Researcher: The target is a DUF3368 domain-containing protein from an uncultured archaeon.

Target sequence: MIVSNSSPLIVFSKINRLSLLKEMFGEVYIPKAVFEEVTRGRKGEEIVKNKWIKIKEIRDKDFAEYLSKMIGRGEAEAIILAKECRSKLLIDDAQGRKHAELLDLKFIGCLGLVKLAKKQGLIESAGEVIMEMKDESFYVDEGLITALLESVGEK

Starting minibinder: MRENRRELTPEESSAWYRFVSAVGRAAFRLLKAEGLEDDPEAPEAAFRLVIAAFDEVRPDPEARRRLKREAVEELRRKEREAERRRRR

Folding the sequences together gives this model.
């Protein structure tokens, strides 16, 4: 299983590849704040109806309040849930990643998920999936795309 | 500069999180008592100080436990002092 912030769920739902997360991780846990963020979006109902996406309430709400003064509430709860579950975190938010790193928390972004899916043989082309993400307005540095494609043999 | 910080072992990582969460909670209570919880700089500055304190005692488990206890006690004492000033 893995803990996720909102953005990876929304991005993979928009490109109709949300099930890759189930195939890679079995279950996805989200804190209450991430559930609320996801359900406000257009894809919210589609995302949360998946039984393998589970809502888990954090235990350390006071530390979450502290972190929320420095990053978004969803990011704060996701970081704490990942530490409480001893899980890596799916997150792309720059400030969230900065604080996750300060707390010695490993994380994976949307590009890392594409790389992992390709290496596991779950997708035929990483380049195709990245183009689908770009078509849904997910911004990615071109240097990172090139490096990813080379690392999986698609250049 | 984070280049000088070596990677944590699994035991250090667990101790790190316990230290930072406990001391961080006490620091945040003091920030609230001082009216600084929404200050644009104070929450991050306090967070970074808690991190630096752990790095000083990182290899010695007894020093880590002692510093955590002492830091939490001191922060709680200052919180109570701040609350008394507000009640005057």
């Amino acid at each position: 299983m893995i803990v996720s912030n909102s953005s990876p769920l929304i991005v993979f739902s928009k490109i109709n590849r949300l099930s890759l997360l189930k195939e890679m991780f079995g279950e996805v846990y989200i804190p209450k704040a991430v559930f609320e963020e996801v359900t406000r979006g257009r894809k919210g109902e589609e995302i949360v109806k998946n039984k393998w996406i589970k809502i888990k309430e954090i235990r350390d709400k006071d530390f979450a309040e502290y972190l929320s003064k420095m990053i978004g509430r969803g990011e704060a709860e996701a970081i704490i849930l990942a530490k409480e579950c001893r899980s890596k975190l799916l997150i792309d938010d720059a400030q969230g990643r900065k604080h996750a790193e300060l707390l010695d928390l490993k994380f994976i972004g949307c590009l890392g998920l594409v790389k992992l899916a390709k290496k596991q043989g779950l997708i035929e082309s990483a380049g195709e999936v990245i183009m689908e993400m770009k078509d849904e307005s997910f911004y990615v540095d071109e240097g990172l795309i090139t490096a990813l494609l080379e690392s999986v043999g698609e250049k | 500069m984070r280049e000088n910080r070596r990677e944590l072992t699994p035991e250090e990582s667990s101790a790190w999180y316990r230290f930072v969460s406990a001391v961080g909670r006490a620091a945040f209570r003091l920030l609230k008592a001082e009216g600084l919880e929404d200050d644009p700089e104070a929450p991050e500055a306090a967070f970074r100080l808690v991190i630096a304190a752990f790095d000083e005692v990182r290899p010695d488990p007894e020093a880590r436990r002692r510093l955590k206890r002492e830091a939490v006690e001191e922060l709680r004492r200052k919180e109570r002092e701040a609350e008394r000033r507000r009640r005057r």

Modeller: All structures and binding effects here are predictions, not measurements, and may be mistaken.

Researcher: What do Phe28Lys, in the binder's first helix, and Glu37Leu, in the following loop, do?

Modeller: The pair is computed to be strongly unfavorable. Phe28 lies against target Glu65, Tyr66 and Lys69, and Glu37 also touches Lys69. The variant cannot be placed reliably, so its contacts are unknown. Adding a positive charge and removing a negative one near that lysine may be costly.

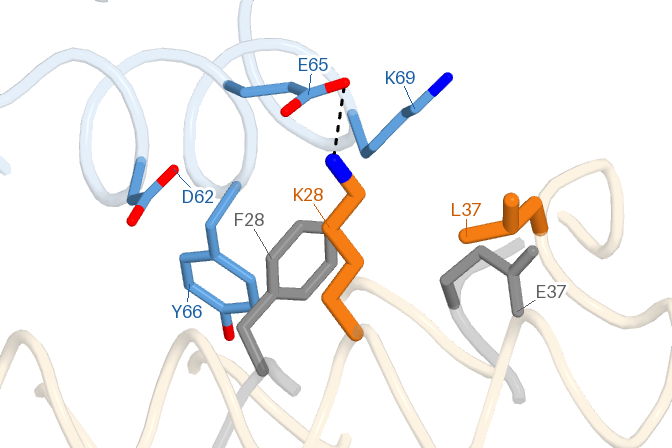
Phe28Lys and Glu37Leu near target Glu65, Tyr66 and Lys69, with old side chains gray, new ones orange and target residues blue. In every panel, a dashed line is a polar contact in that particular model; the text goes by what most predictions agree on, which may be fewer bonds.

Researcher: And Phe47Leu with Arg48Tyr, in the second helix?

Modeller: This step, too, is computed to be very unfavorable. Phe47 reaches target Tyr66, Leu67, Met70, His99, Leu102 and Leu103; here leucine retains only Met70 and the backbone hydrogen bond to Tyr66. Tyr48 replaces a like-charge approach to target Lys98 with a hydrogen bond, but binder Glu44 loses its bond to His99. Neither mutation can be blamed individually.

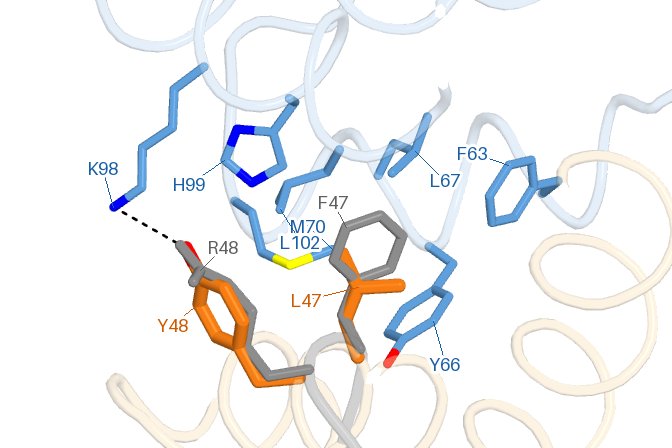
Phe47Leu and Arg48Tyr with target Tyr66, Met70, Lys98, His99 and Leu102.

Researcher: How about Ser14Asp and Trp16Gln in the first helix, plus Ile51Val in the second?

Modeller: Together they are computed to be favorable, and this design becomes the incumbent. Ser14 only grazes target Arg86, whereas aspartate forms a salt bridge with it. Gln16 gives up tryptophan's contact with target Asp104, keeps Leu103 and hydrogen-bonds to the Leu102 backbone. Val51 still meets Leu102. The new polar pairings plausibly help, though neither is tested alone.

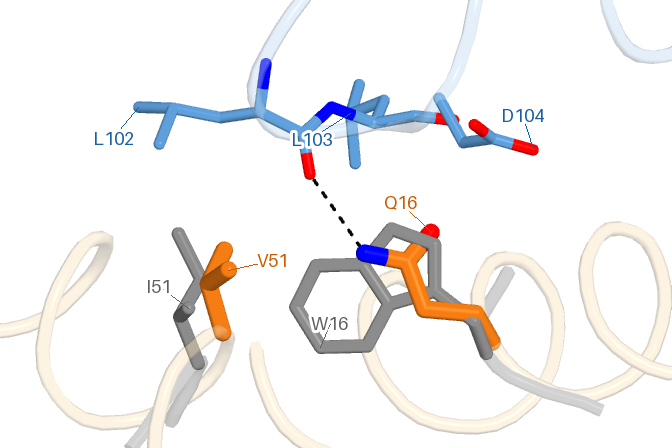
Trp16Gln and Ile51Val beside target Leu102, Leu103 and Asp104.

Researcher: From that incumbent, what about Glu7His in the opening loop, with Gly24Leu and Leu31Asn in the first helix?

Modeller: The combination is computed to be highly unfavorable, with no dependable binding arrangement. Glu7 has no lasting target contact, while Gly24 and Leu31 just brush target Tyr66. Leucine might crowd the space that glycine leaves open, but the contacts cannot settle the cause.

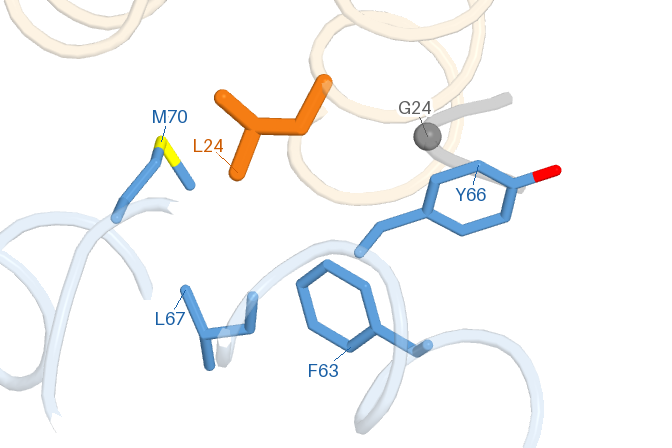
Gly24Leu near target Phe63, Tyr66, Leu67 and Met70.

Researcher: What happens with Glu44Gly and Val51Thr, both in the second helix?

Modeller: Their effect is computed to be sharply unfavorable. Glu44 rests against target Met70 and hydrogen-bonds to His99; glycine loses the bond and scarcely reaches Met70. The more polar Thr51 hardly meets target Leu102, and binder Arg48 loses that contact too. Glycine may also loosen the helix.

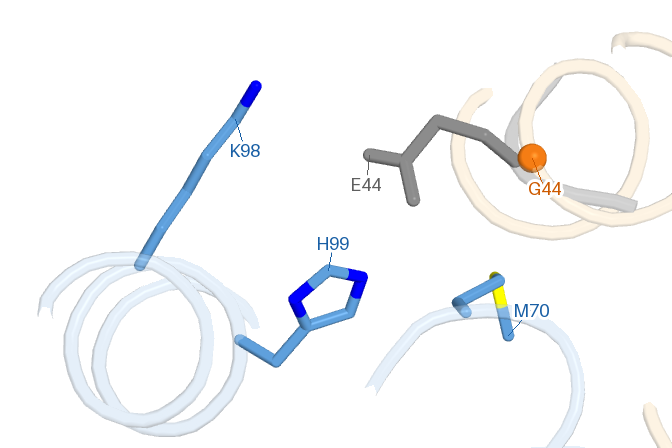
Glu44Gly beside target Met70, Lys98 and His99.

Researcher: And Phe28Ile with Glu44Lys?

Modeller: That is computed to be unfavorable by a wide margin. Ile28 keeps phenylalanine's target neighbors, and Lys44 stays against target Met70, but the His99 hydrogen bond disappears. Lysine cannot accept a hydrogen bond as glutamate can, which may matter here. Nearby contacts also shift, with binder Phe47 losing target Phe63.

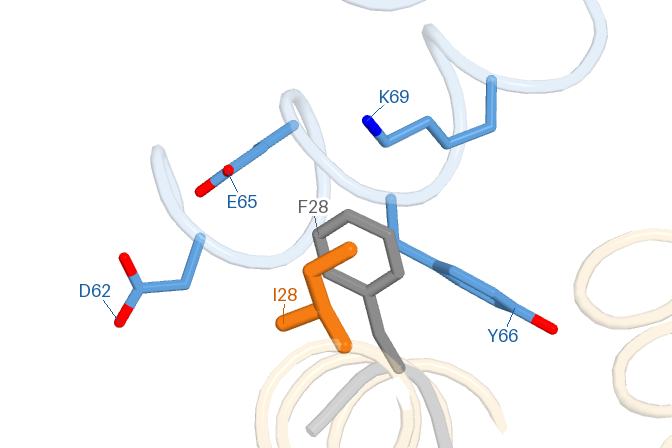
Phe28Ile against target Glu65, Tyr66 and Lys69.

Researcher: What of Gln16Phe and Phe28Tyr, with Pro43Leu in the second helix?

Modeller: This set is computed to be unfavorable. Phe16 touches target Leu102, Leu103 and Asp104 but cannot make glutamine's hydrogen bond. Tyr28 keeps the same partners, and Leu43 adds packing against target Tyr66. Binder Arg48 and Val51 both lose Leu102, so those losses may outweigh the added bulk.

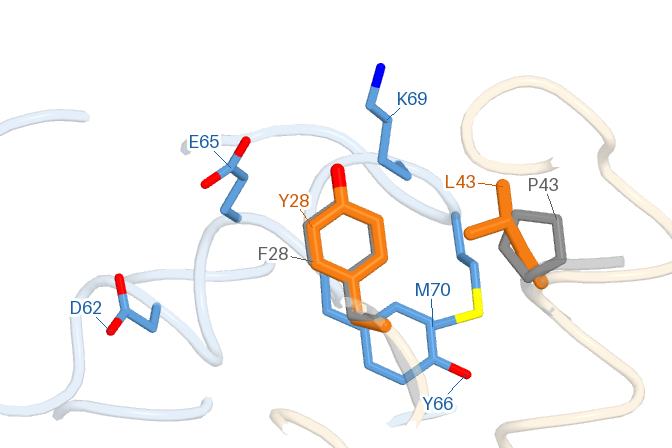
Phe28Tyr and Pro43Leu with target Glu65, Tyr66, Lys69 and Met70.

Researcher: Suppose Phe28Lys is paired with Glu37Gln?

Modeller: Again the result is computed to be strongly unfavorable, and the complex is too uncertain to read. Glu37 makes only glancing contact with target Lys69 in this incumbent. That casts suspicion on replacing the Phe28 ring with a charge, although both Lys28 variants also remove the acid at 37.

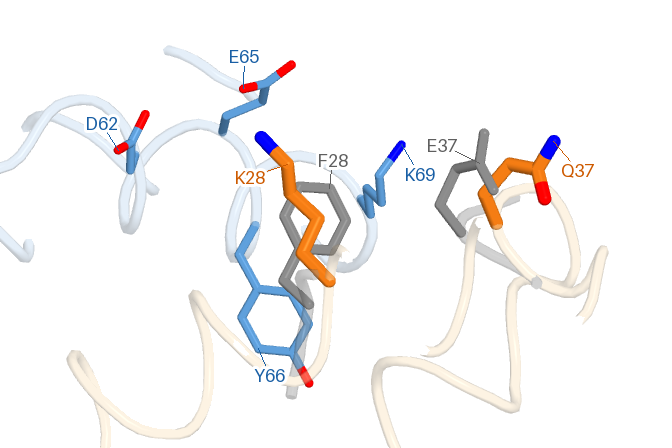
Phe28Lys and Glu37Gln near target Glu65, Tyr66 and Lys69.

Researcher: How do Gln16Ile and Phe28Trp fare?

Modeller: They are computed to be unfavorable. Ile16 keeps target Leu103 but forfeits the bond to the Leu102 backbone. Trp28 preserves phenylalanine's contacts and adds a hydrogen bond to target Glu65, while binder Ser13 gains one to the Asp104 backbone. New hydrogen bonds evidently do not guarantee a better prediction.

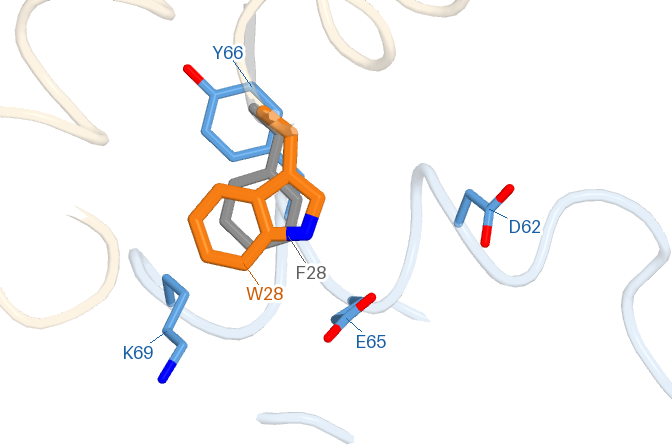
Phe28Trp against target Glu65, Tyr66 and Lys69.

Researcher: And Gly24Phe with Glu44Gln?

Modeller: This step is computed to be heavily unfavorable. Where glycine only skims target Tyr66, Phe24 reaches Phe63, Met70 and His99, and the binder shifts position. Gln44 holds no stable contact, binder Gln16 leaves target Leu103, and binder Arg25 loses its packing against target Asp60 and Asp62. The ring probably needs more room than the original arrangement allows.

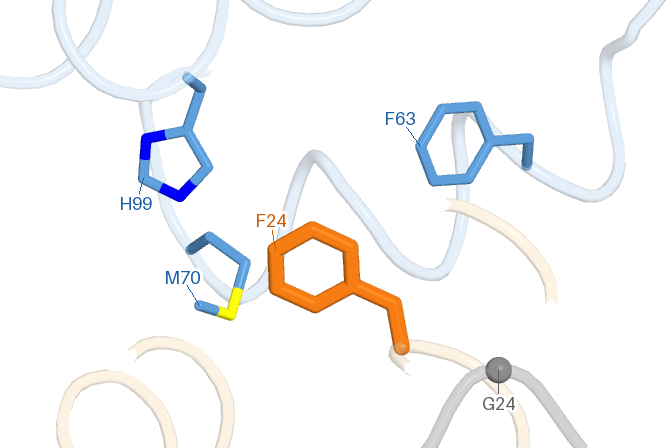
Gly24Phe with target Phe63, Met70 and His99, the old binder laid onto the new pose.

Researcher: What about Arg25Lys, in the first helix, together with Phe47Leu?

Modeller: The pair is computed to be favorable and becomes the incumbent. Lys25 preserves arginine's salt bridge to target Asp60 and its contacts with Asp62 and Phe63. Leu47 gives up target Leu67, His99 and Leu103 but holds Phe63, Tyr66, Met70 and Leu102. Binder Glu37 gains a salt bridge to target Lys69, though it also nears the like-charged Glu65. Phe47Leu fared badly alongside Arg48Tyr in the starting design, so its value seems to depend on its surroundings.

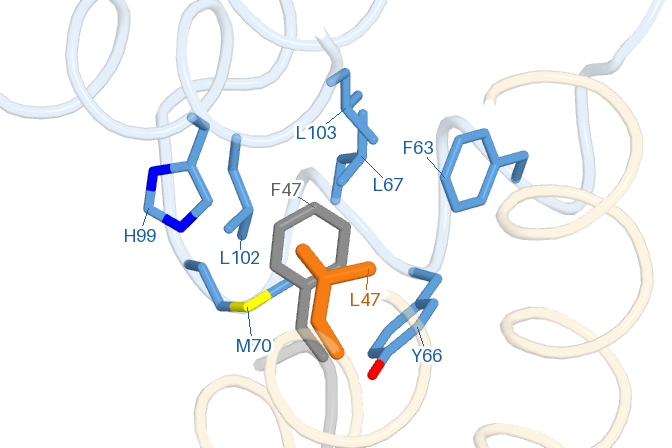
Phe47Leu among target Phe63, Tyr66, Leu67, Met70, His99, Leu102 and Leu103.

Researcher: Building on that, what do Lys25Glu and Glu37Met do?

Modeller: The change is computed to be severely unfavorable, leaving no trustworthy placement. Both mutations remove a salt-bridging side chain, Lys25 pairing with target Asp60 and Glu37 with target Lys69. Glutamate at 25 would also face Asp60 and Asp62, so repulsion is a reasonable guess.

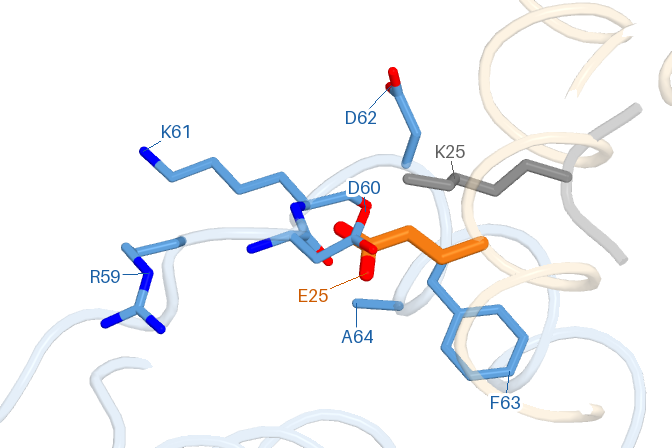
Lys25Glu near target Asp60, Asp62 and Phe63, the variant laid onto the earlier design's pose.

Researcher: And Glu37Asp with Arg48Gln?

Modeller: These are computed to be about neutral, so the incumbent stays. The shorter Asp37 trades its salt bridge with target Lys69 for a backbone hydrogen bond and avoids Glu65. Binder Asp38 loses its Lys69 bridge too, while Gln48 sits closer against target Leu102. Gains and losses may cancel, and those loop salt bridges appear dispensable here.

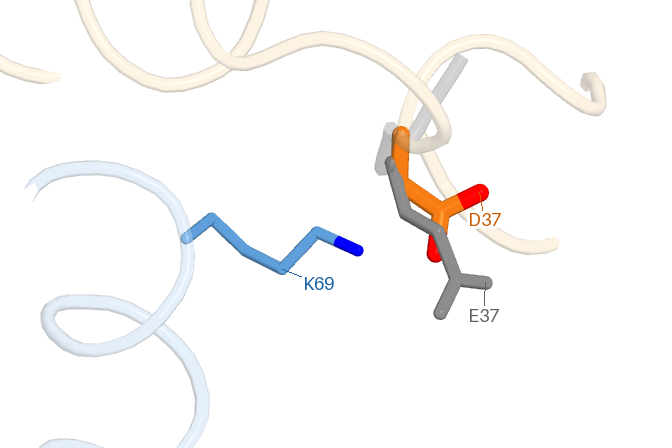
Glu37Asp beside target Lys69.

Researcher: What about Glu44Leu and Ala46Leu, in the second helix?

Modeller: That pairing is computed to be very unfavorable. Leu44 touches target Met70 and His99 but cannot hydrogen-bond, and Leu46 presses against Tyr66, which alanine only grazes. Binder Leu47 loses target Phe63, and the Glu37 salt bridge goes. Extra hydrophobic bulk seems a poor substitute for the existing fit.

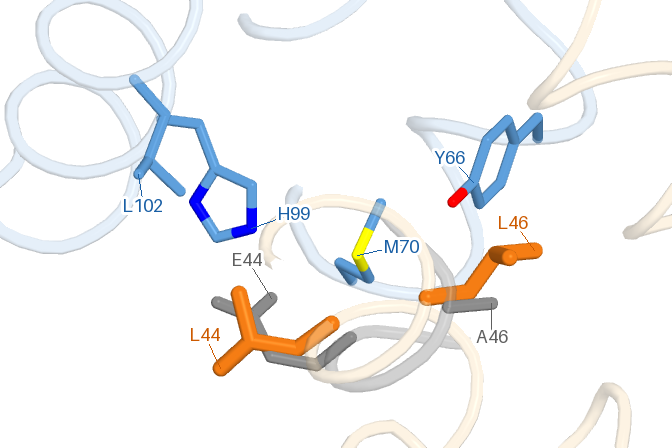
Glu44Leu and Ala46Leu with target Tyr66, Met70, His99 and Leu102.

Researcher: How about Phe28Leu, Pro43Ile and Ala46Arg?

Modeller: All together, they are computed to be strongly unfavorable. Leu28 keeps the same partners, Ile43 adds packing against target Tyr66, and Arg46, like alanine, hardly reaches it. Binder Leu47 again loses target Phe63, and Glu37 its salt bridge, but the contacts explain little of so large a drop.

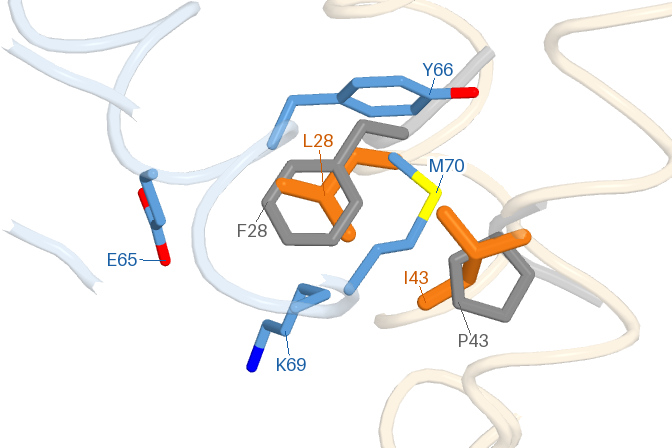
Pro43Ile and Phe28Leu with target Glu65, Tyr66, Lys69 and Met70.

Researcher: And Lys25Arg, Glu44Gln and Leu47Ile?

Modeller: This trio is computed to be deeply unfavorable, and no convincing complex emerges. Arginine at 25 bridges to target Asp60 in earlier designs, making it the least likely cause. Removing the Glu44 carboxylate beside target His99, or putting a beta-branched residue against Tyr66 and Met70, is more suspect.

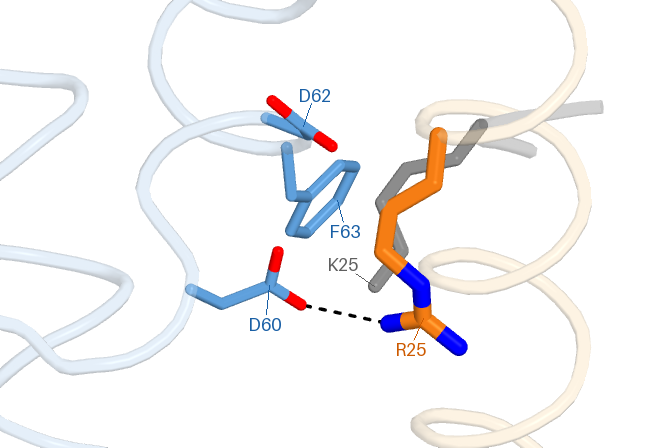
Lys25Arg near target Asp60, Asp62 and Phe63.

Researcher: What do Gln16Leu and Val20Phe do in the first helix?

Modeller: Their combined effect is computed to be highly unfavorable. Leu16 loses the bond to the target Leu102 backbone and only skims that loop-adjacent patch. Phe20 meets target Leu103, as valine does. Binder Ser21 gains a hydrogen bond to target Asp60, but the Glu44 bond and Glu37 salt bridge vanish, suggesting that the larger ring disturbs the fit.

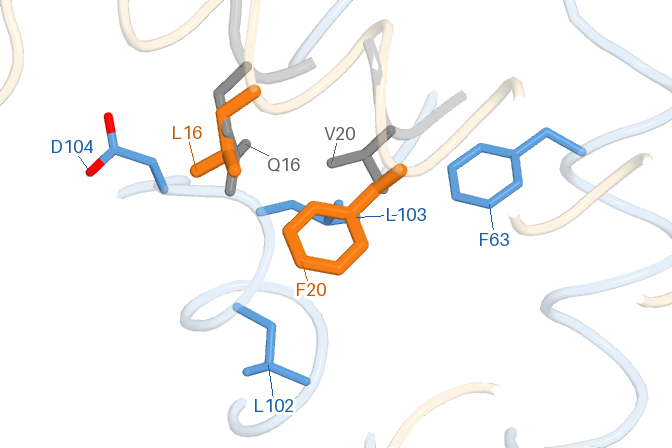
Gln16Leu and Val20Phe with target Phe63, Leu102, Leu103 and Asp104.

Researcher: Which design is best overall, and what does this target want?

Modeller: The incumbent carrying Ser14Asp, Trp16Gln, Arg25Lys, Phe47Leu and Ile51Val is computed to be far more favorable than the start, with a confidently predicted interface.

Final sequence: MRENRRELTPEESDAQYRFVSAVGKAAFRLLKAEGLEDDPEAPEAALRLVVAAFDEVRPDPEARRRLKREAVEELRRKEREAERRRRR

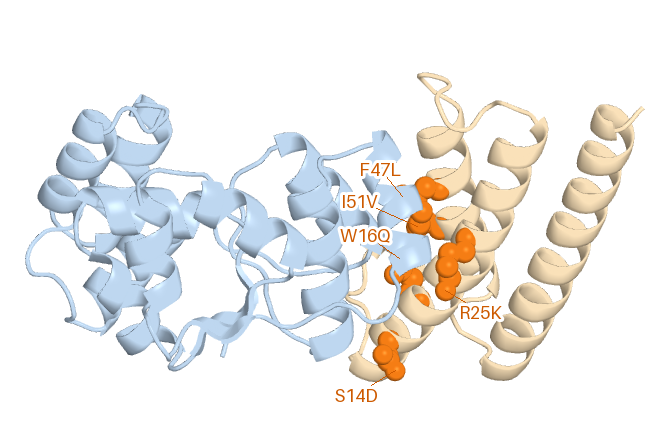
The whole final complex, with the target pale blue, the binder pale orange and side chains that differ from the start as orange spheres.

Modeller: The predictions favor a hydrophobic center with well-matched polar edges. Binder Phe28 covers target Tyr66 and its neighbors, Leu47 meets Phe63, Tyr66, Met70 and Leu102, and the small valines at 20 and 51 touch Leu103 and Leu102. Around them, the favored residues are an acid at 14 for target Arg86, glutamine at 16 for the Leu102 backbone, a positive charge at 25 for Asp60, and glutamate at 44 for His99.

They disfavor bulk at binder positions 20, 24, 43 and 46, an acid at 25, and any tested replacement of Glu44. Every design replacing Phe28 also fares worse, least so with another aromatic ring. Because mutations always come in groups, these preferences are inferences from combinations.